# Mutations in a nanobody designed against SepF

The target is cell division protein SepF from Intestinibaculum porci: MRNTLSILLVRAENTDVRVDIVSSLLAGQTIIVNYEDIAGADRKSIEDFISGAVFASDLHETQISDDIIIYGADVEGYTYADENEDYE

The starting nanobody, numbered sequentially along its chain, is: QVQLVETGGGLVQAGGSLRLSCAASGNTSSINAMGWFRQAPGKQRELVAAIIGEDFYKYADSVKGRFTISRDNTKGSVYLQMNSLKPEDTAVYYCAALARLGSGVYKTYWGRGTQVTVSS

Backbone model:
Amino acid sequence: MRNTLSILLVRAENTDVRVDIVSSLLAGQTIIVNYEDIAGADRKSIEDFISGAVFASDLHETQISDDIIIYGADVEGYTYADENEDYE
Amino acid sequence: QVQLVETGGGLVQAGGSLRLSCAASGNTSSINAMGWFRQAPGKQRELVAAIIGEDFYKYADSVKGRFTISRDNTKGSVYLQMNSLKPEDTAVYYCAALARLGSGVYKTYWGRGTQVTVSS
């Protein structure tokens, strides 16, 4: 069968997930984090921690929308197109 | 704005030790990660060691067991203790800090670097 990109989707509900997310990133997974259910200091704590891991690694992050960020090695070119409609 | 100043580089014989220091100034409350990177001539810059948040540490495989990153929270300084140095460790060592500038907005600040030369 074909190669399949392994992507982990995480809905962040509290700060407890941040270590698991970073561990998965460091193991080579692409992670999409949806922050819609977390805000304020807890969201900041998770965002800061993951961005620190990106800083310490040859990884990238791309903000897809206000609440959705994708992290991984080859994520620089992603665009969330189903709501953008036209690029005129 | 964050400024980083490295000290402690120099020439040392193989098997020796050096301790690098990095002093941060400016808006240091915005820093959420700090680390050391190095670049040898003709090679890409690579991570040596980093502290993320308060207690998450990452080391390059090539330096594990020999190098130790640490932080003095009272001085806002980050250190790299380098033991059992090898000629392959010869490089310019850069301090770097990741600062949060706003929601979802981060910037890495770099020091000017300090030369470490390990002679055989």

All structures and binding outcomes described here are computed predictions, not measurements.

Design 1. The mutations G35S and L98E together match the starting nanobody in silico. In the binder's CDR1, Ser35 packs against target Phe55, which glycine only grazes. In CDR3, Glu98 keeps the leucine's contacts with target Ser51 and Phe55 and adds hydrogen bonds to Ser51 and the Gly52 backbone. Binder Lys58 loses target Ala56. With no net gain, the starting sequence remains the baseline.

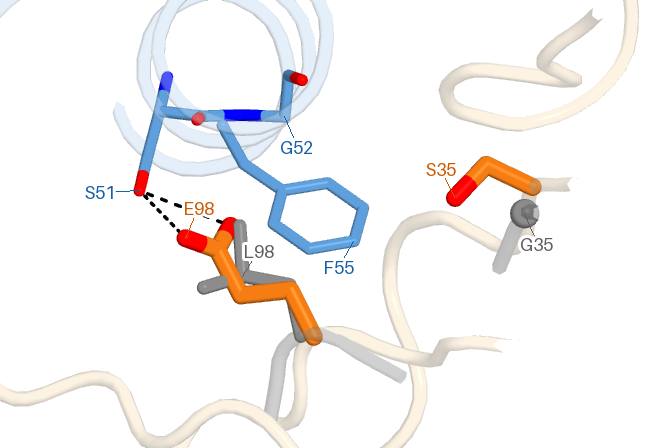
G35S and L98E near target Ser51, Gly52 and Phe55, with old side chains gray, new ones orange and target residues blue. Each close-up shows one of several predicted models, with close polar atoms joined by dashes; some don't hold up in repeat predictions, and the text doesn't count them.

Design 2. G104R, in CDR3, outperforms the baseline in silico. The glycine hardly reaches target Glu47 and Gln63, whereas arginine forms a salt bridge with target Glu61 and packs against Ile69 on a strand. A long, positive side chain plausibly suits this acidic edge of the site, although binder Lys58 loses its Ala56 contact. This becomes the baseline.

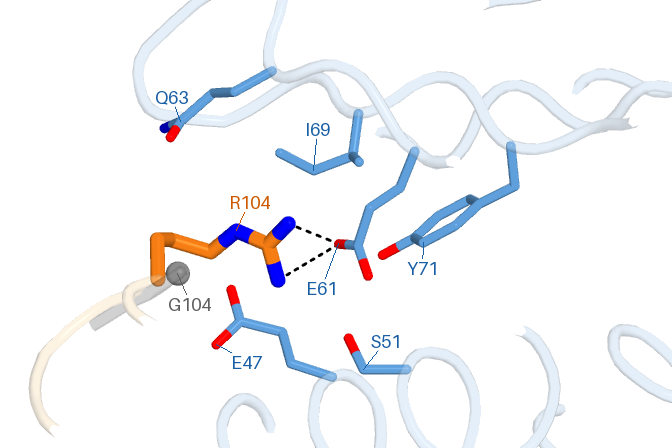
G104R with target Glu47, Glu61, Gln63 and Ile69.

Design 3. Combining L98N and L101I in CDR3 yields a design that outperforms the baseline in silico. Asn98 stays against target Phe55 and hydrogen-bonds to the side chain and backbone of Ser51. Binder position 101 has no stable target contact with either residue. Binder Ala33 and Phe56 gain target Gly52 and Val19, respectively, while Arg104 approaches the like-charged target Arg43. Neither mutation can be credited alone, and both are carried forward.

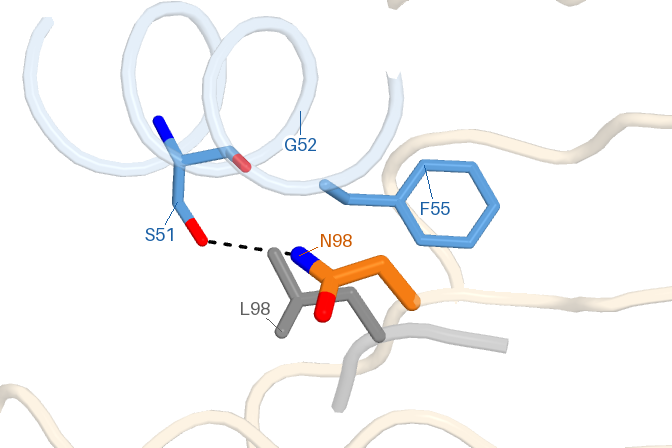
L98N beside target Ser51, Gly52 and Phe55.

Design 4. With N32F in CDR1 and K58V in CDR2, the nanobody underperforms in silico. Phe32 packs against target Asp48 and Phe49 but lacks the asparagine's hydrogen bond to the Asp48 backbone. Val58 touches target Leu26, as lysine does. Binder Ala33, Ile52 and Phe56 lose target Gly52, Ala53 and Leu26, respectively, so the bulky ring may disturb neighboring packing. The baseline stands.

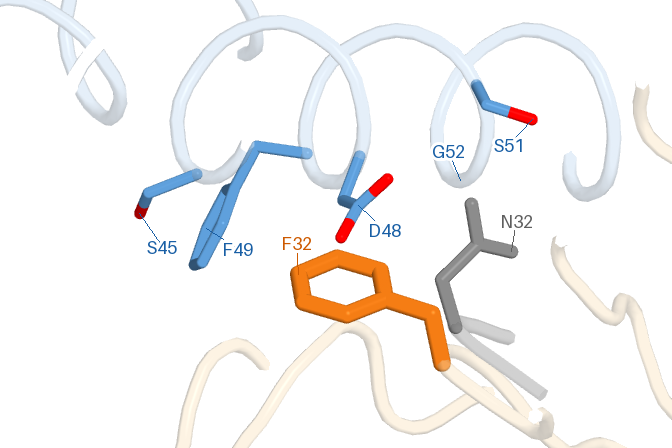
N32F near target Asp48 and Phe49.

Design 5. The CDR3 pair N98V and T108F underperforms in silico and is dropped. Val98 replaces hydrogen bonds to target Ser51 with simple packing, and Phe108 reaches target Val54 as well as Phe55. Binder Asn32 shifts its hydrogen bond from the Asp48 backbone to Ser51, while Ala33 and Ile52 lose target Gly52 and Ala53. The added aromatic contact apparently fails to offset looser packing along the helix.

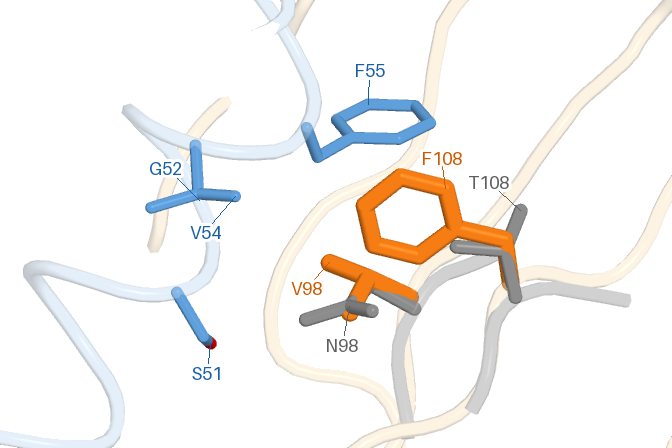
N98V and T108F with target Ser51, Val54 and Phe55.

Design 6. N98Y with R100D underperforms by a wide margin in silico. Tyr98 packs across target Ser51, Gly52 and Phe55 without the asparagine's hydrogen bonds. Binder Arg100, in CDR3, bridges target Glu47 and Asp48 despite lying close to Lys44. Aspartate pairs with Lys44 instead, but gives up those bridges and puts a negative charge beside Asp48. Binder Tyr106 also loses its bond to the Glu47 backbone. Charge reversal is a plausible cause, though it is not isolated.

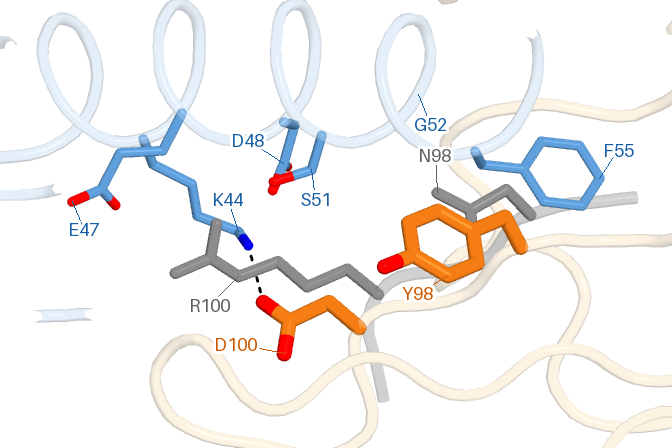
N98Y and R100D with target Lys44, Glu47, Asp48, Ser51 and Phe55.

Design 7. A97E in CDR3 performs on a par with the baseline in silico and is not kept. Both side chains only brush target Phe55. Binder Asn32 loses its hydrogen bond to the target Asp48 backbone and Asn98 loses its bonds to Ser51, which suggests that these bonds contribute little.

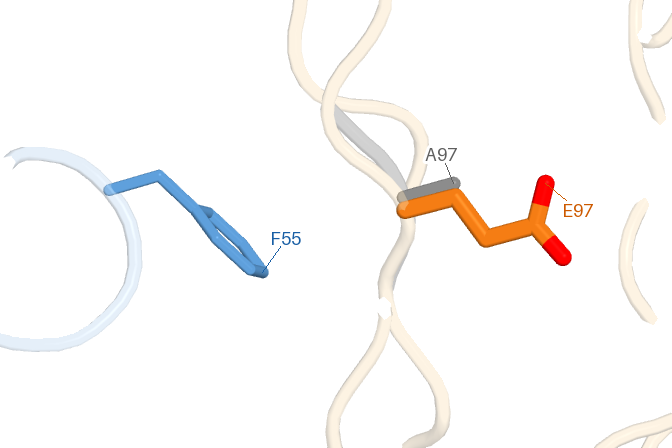
A97E near target Phe55.

Design 8. T28I in CDR1 and S103P in CDR3 leave performance essentially unchanged in silico. Neither position holds a lasting contact with the target before or after mutation, consistent with the neutral result. Design 3 remains the baseline.

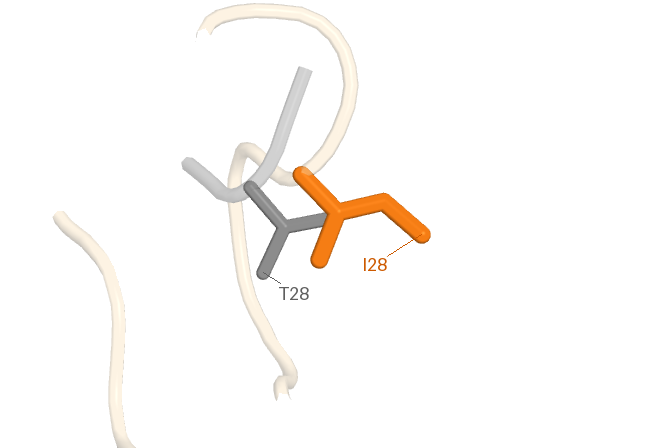
T28I, with no target residue close enough to be drawn.

Design 9. The nanobody carrying I52Q and R100K strongly underperforms in silico. In CDR2, binder Ile52 covers target Phe49, Gly52, Ala53 and Ala56. Glutamine hydrogen-bonds to the Asp48 and Phe49 backbones but leaves both alanines. Lys100 retains the salt bridge to target Asp48 and loses the one to Glu47. Despite some new contacts elsewhere, a polar group on a nonpolar patch and reduced charge pairing could each be costly.

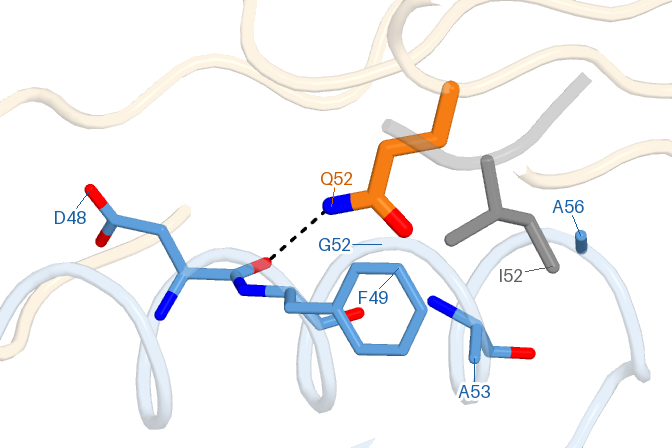
I52Q with target Asp48, Phe49, Gly52, Ala53 and Ala56.

Design 10. N32V with N98L, which restores the original leucine, outperforms the baseline in silico. Val32 packs against target Asp48, and Leu98 against target Ser51 and Phe55, both without the asparagines' hydrogen bonds. Nonpolar side chains of moderate size may fit here while avoiding the cost of stripping water from amides, though their separate contributions are unknown. This is the new baseline.

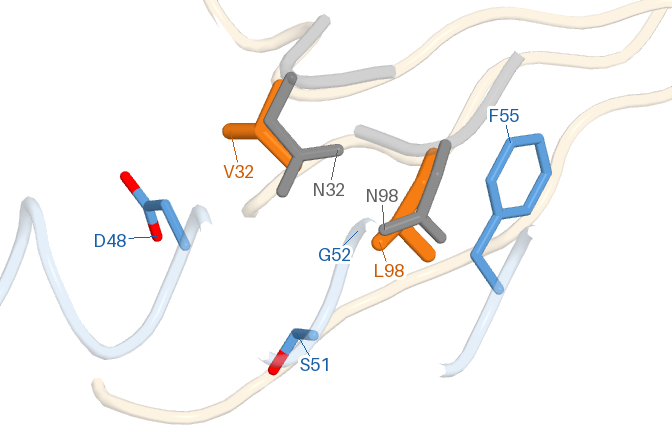
N32V and N98L with target Asp48, Ser51 and Phe55.

Design 11. Together, I52L and Y106P underperform markedly in silico. Leu52 exchanges contact with target Phe49 for Ala56. In CDR3, binder Tyr106 packs against target Asp48 and Ser51 and hydrogen-bonds to the Asp48 side chain and the Glu47 and Asp48 backbones. Proline touches only target Glu61. Binder Arg100 also loses Lys44 and Glu47, suggesting a wider disturbance of the loop.

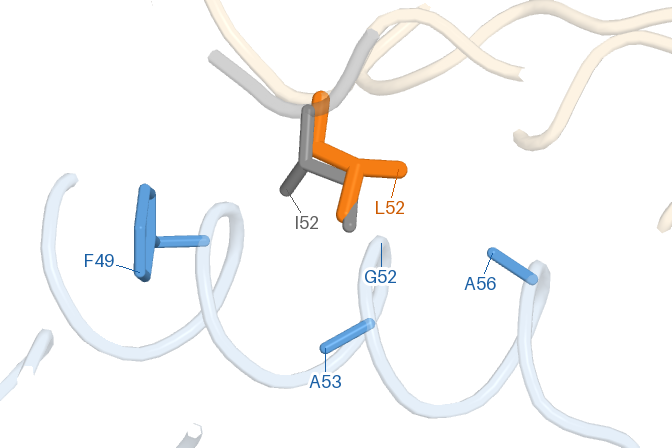
I52L beside target Phe49, Gly52, Ala53 and Ala56.

Design 12. On its own, G35F underperforms severely in silico. The new ring packs against target Phe55 and Ala56, where glycine makes almost no contact. Although binder Trp110 gains Phe55, binder Ala33, Ala96 and Leu98 all lose it. The absence of a side chain at position 35 probably leaves room for the target's ring, and phenylalanine appears to fill that space.

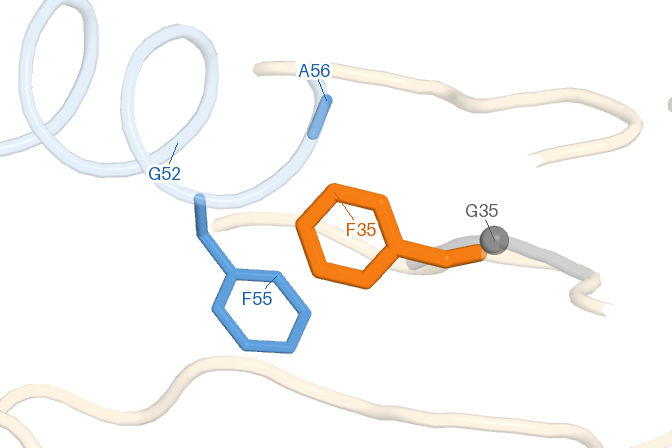
G35F with target Gly52, Phe55 and Ala56.

Design 13. G35T plus I52V greatly underperforms the baseline in silico. Thr35 contacts target Phe55 and Ala56, while binder Ala33 loses Phe55 and Lys58 gains target Ser57. Val52 keeps the isoleucine's partners, target Phe49, Gly52 and Ala53. Branched threonine may crowd a space that tolerates serine in design 1, but the shorter valine could also contribute.

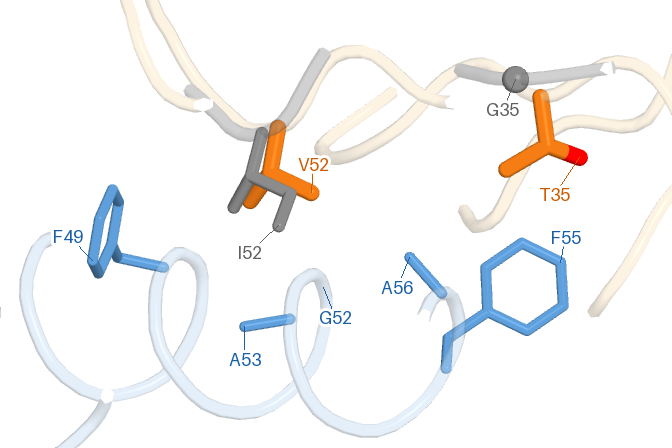
G35T and I52V with target Phe49, Gly52, Ala53, Phe55 and Ala56.

Design 14. A96I, at the base of CDR3, substantially underperforms in silico. Isoleucine packs against target Phe55 as alanine does, but the binder's framework residue Phe37 loses contact with that ring. The larger side chain likely prevents Phe55 from settling into its pocket.

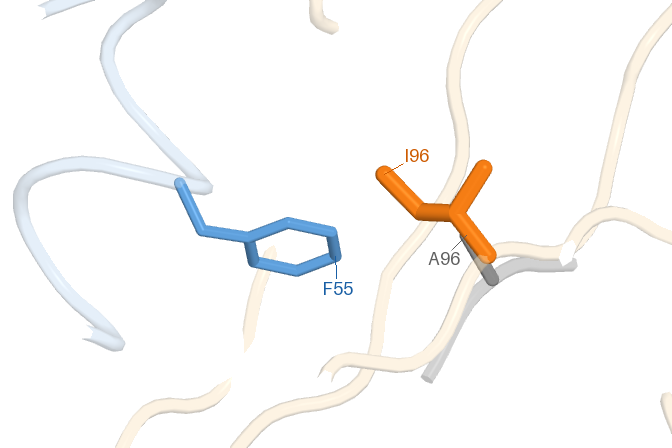
A96I against target Phe55.

Design 15. A96G comes out level with the baseline in silico and is not adopted. Glycine all but loses target Phe55, while binder Trp110 gains it and Ile52 gains target Ala56. Neighboring residues seem able to compensate for a smaller side chain here more readily than they accommodate a larger one.

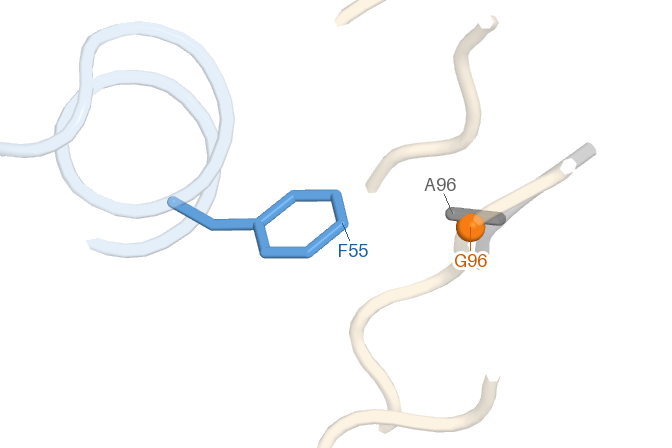
A96G near target Phe55.

Design 16. When R100K is paired with Y106R, the design underperforms heavily in silico. Lys100 again bridges target Asp48 but not Glu47. Arg106 forms a salt bridge with Asp48 and a hydrogen bond to target Ser51, yet lacks the tyrosine's bonds to the helix backbone. Positive charge alone does not appear to reproduce the fit of the original pair.

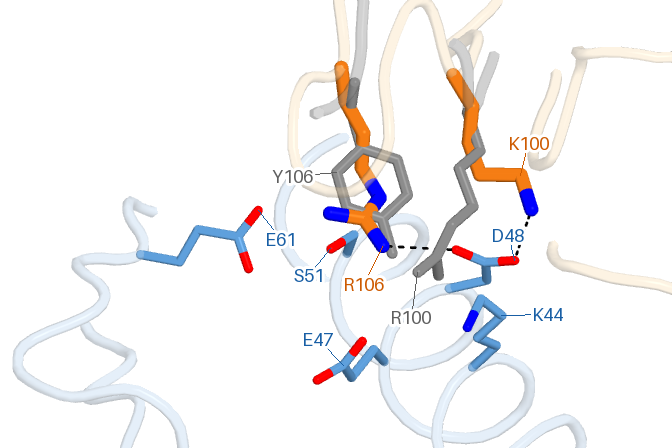
R100K and Y106R with target Lys44, Glu47, Asp48 and Ser51.

Design 17. M34W with Y106G underperforms sharply in silico. Position 34, in CDR1, scarcely meets target Phe55 as either methionine or tryptophan. Gly106 gives up all the tyrosine's contacts with target Glu47, Asp48 and Ser51. That loss is the more visible explanation, although tryptophan could also strain the nanobody's core.

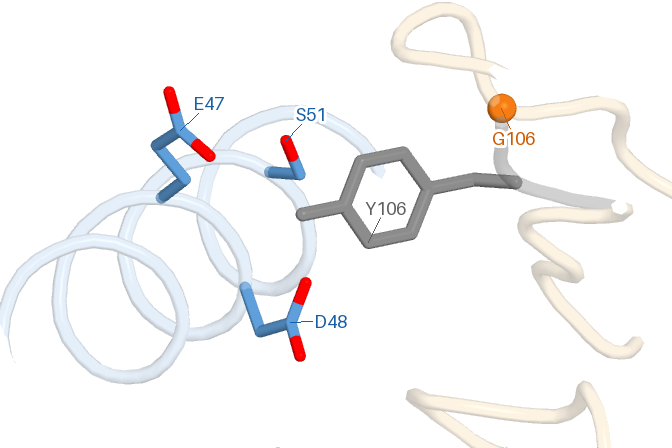
Y106G with target Glu47, Asp48 and Ser51.

Design 10 is the best overall. It differs from the start by N32V, L101I and G104R and far outperforms it in silico, with moderate confidence in the predicted interface. Its sequence is: QVQLVETGGGLVQAGGSLRLSCAASGNTSSIVAMGWFRQAPGKQRELVAAIIGEDFYKYADSVKGRFTISRDNTKGSVYLQMNSLKPEDTAVYYCAALARIGSRVYKTYWGRGTQVTVSS

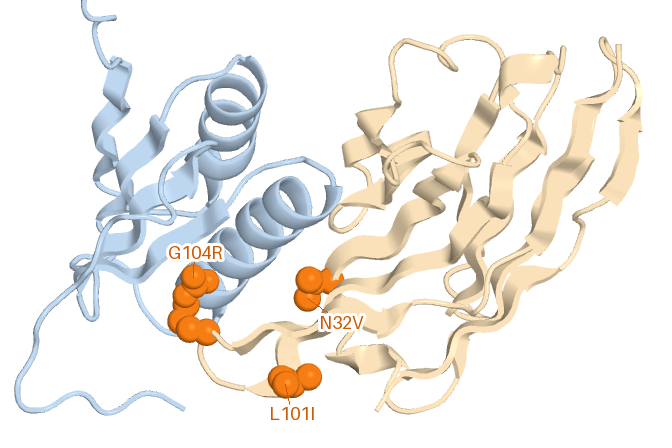
The final complex, with the target pale blue, the binder pale orange and side chains that differ from the start as orange spheres.

The predictions favor a binder that encloses target Phe55 with Ala33, Phe37, Ala96, Leu98 and Thr108 while keeping positions 35 and 96 small. Nonpolar packing extends along the same helix, with binder Val32 on Asp48, Leu47 on Ala56 and Ile52 on Phe49, Gly52 and Ala53. Binder Phe56 adds an aromatic contact with target Val22, Leu26 and Phe49.

At target Glu47 and Asp48, the predictions favor binder Arg100 for its salt bridges and Tyr106 for its packing and hydrogen bonds. Every design replacing Ile52, Arg100 or Tyr106 fares much worse in silico, although each also carries a second mutation. Arginine is preferred over glycine at binder position 104, where the final model shows it against Glu47 rather than bridging Glu61. The changes to avoid, on these predictions, are added bulk in the Phe55 pocket, negative charge beside Asp48 and the exchange of close nonpolar packing for extra hydrogen bonds.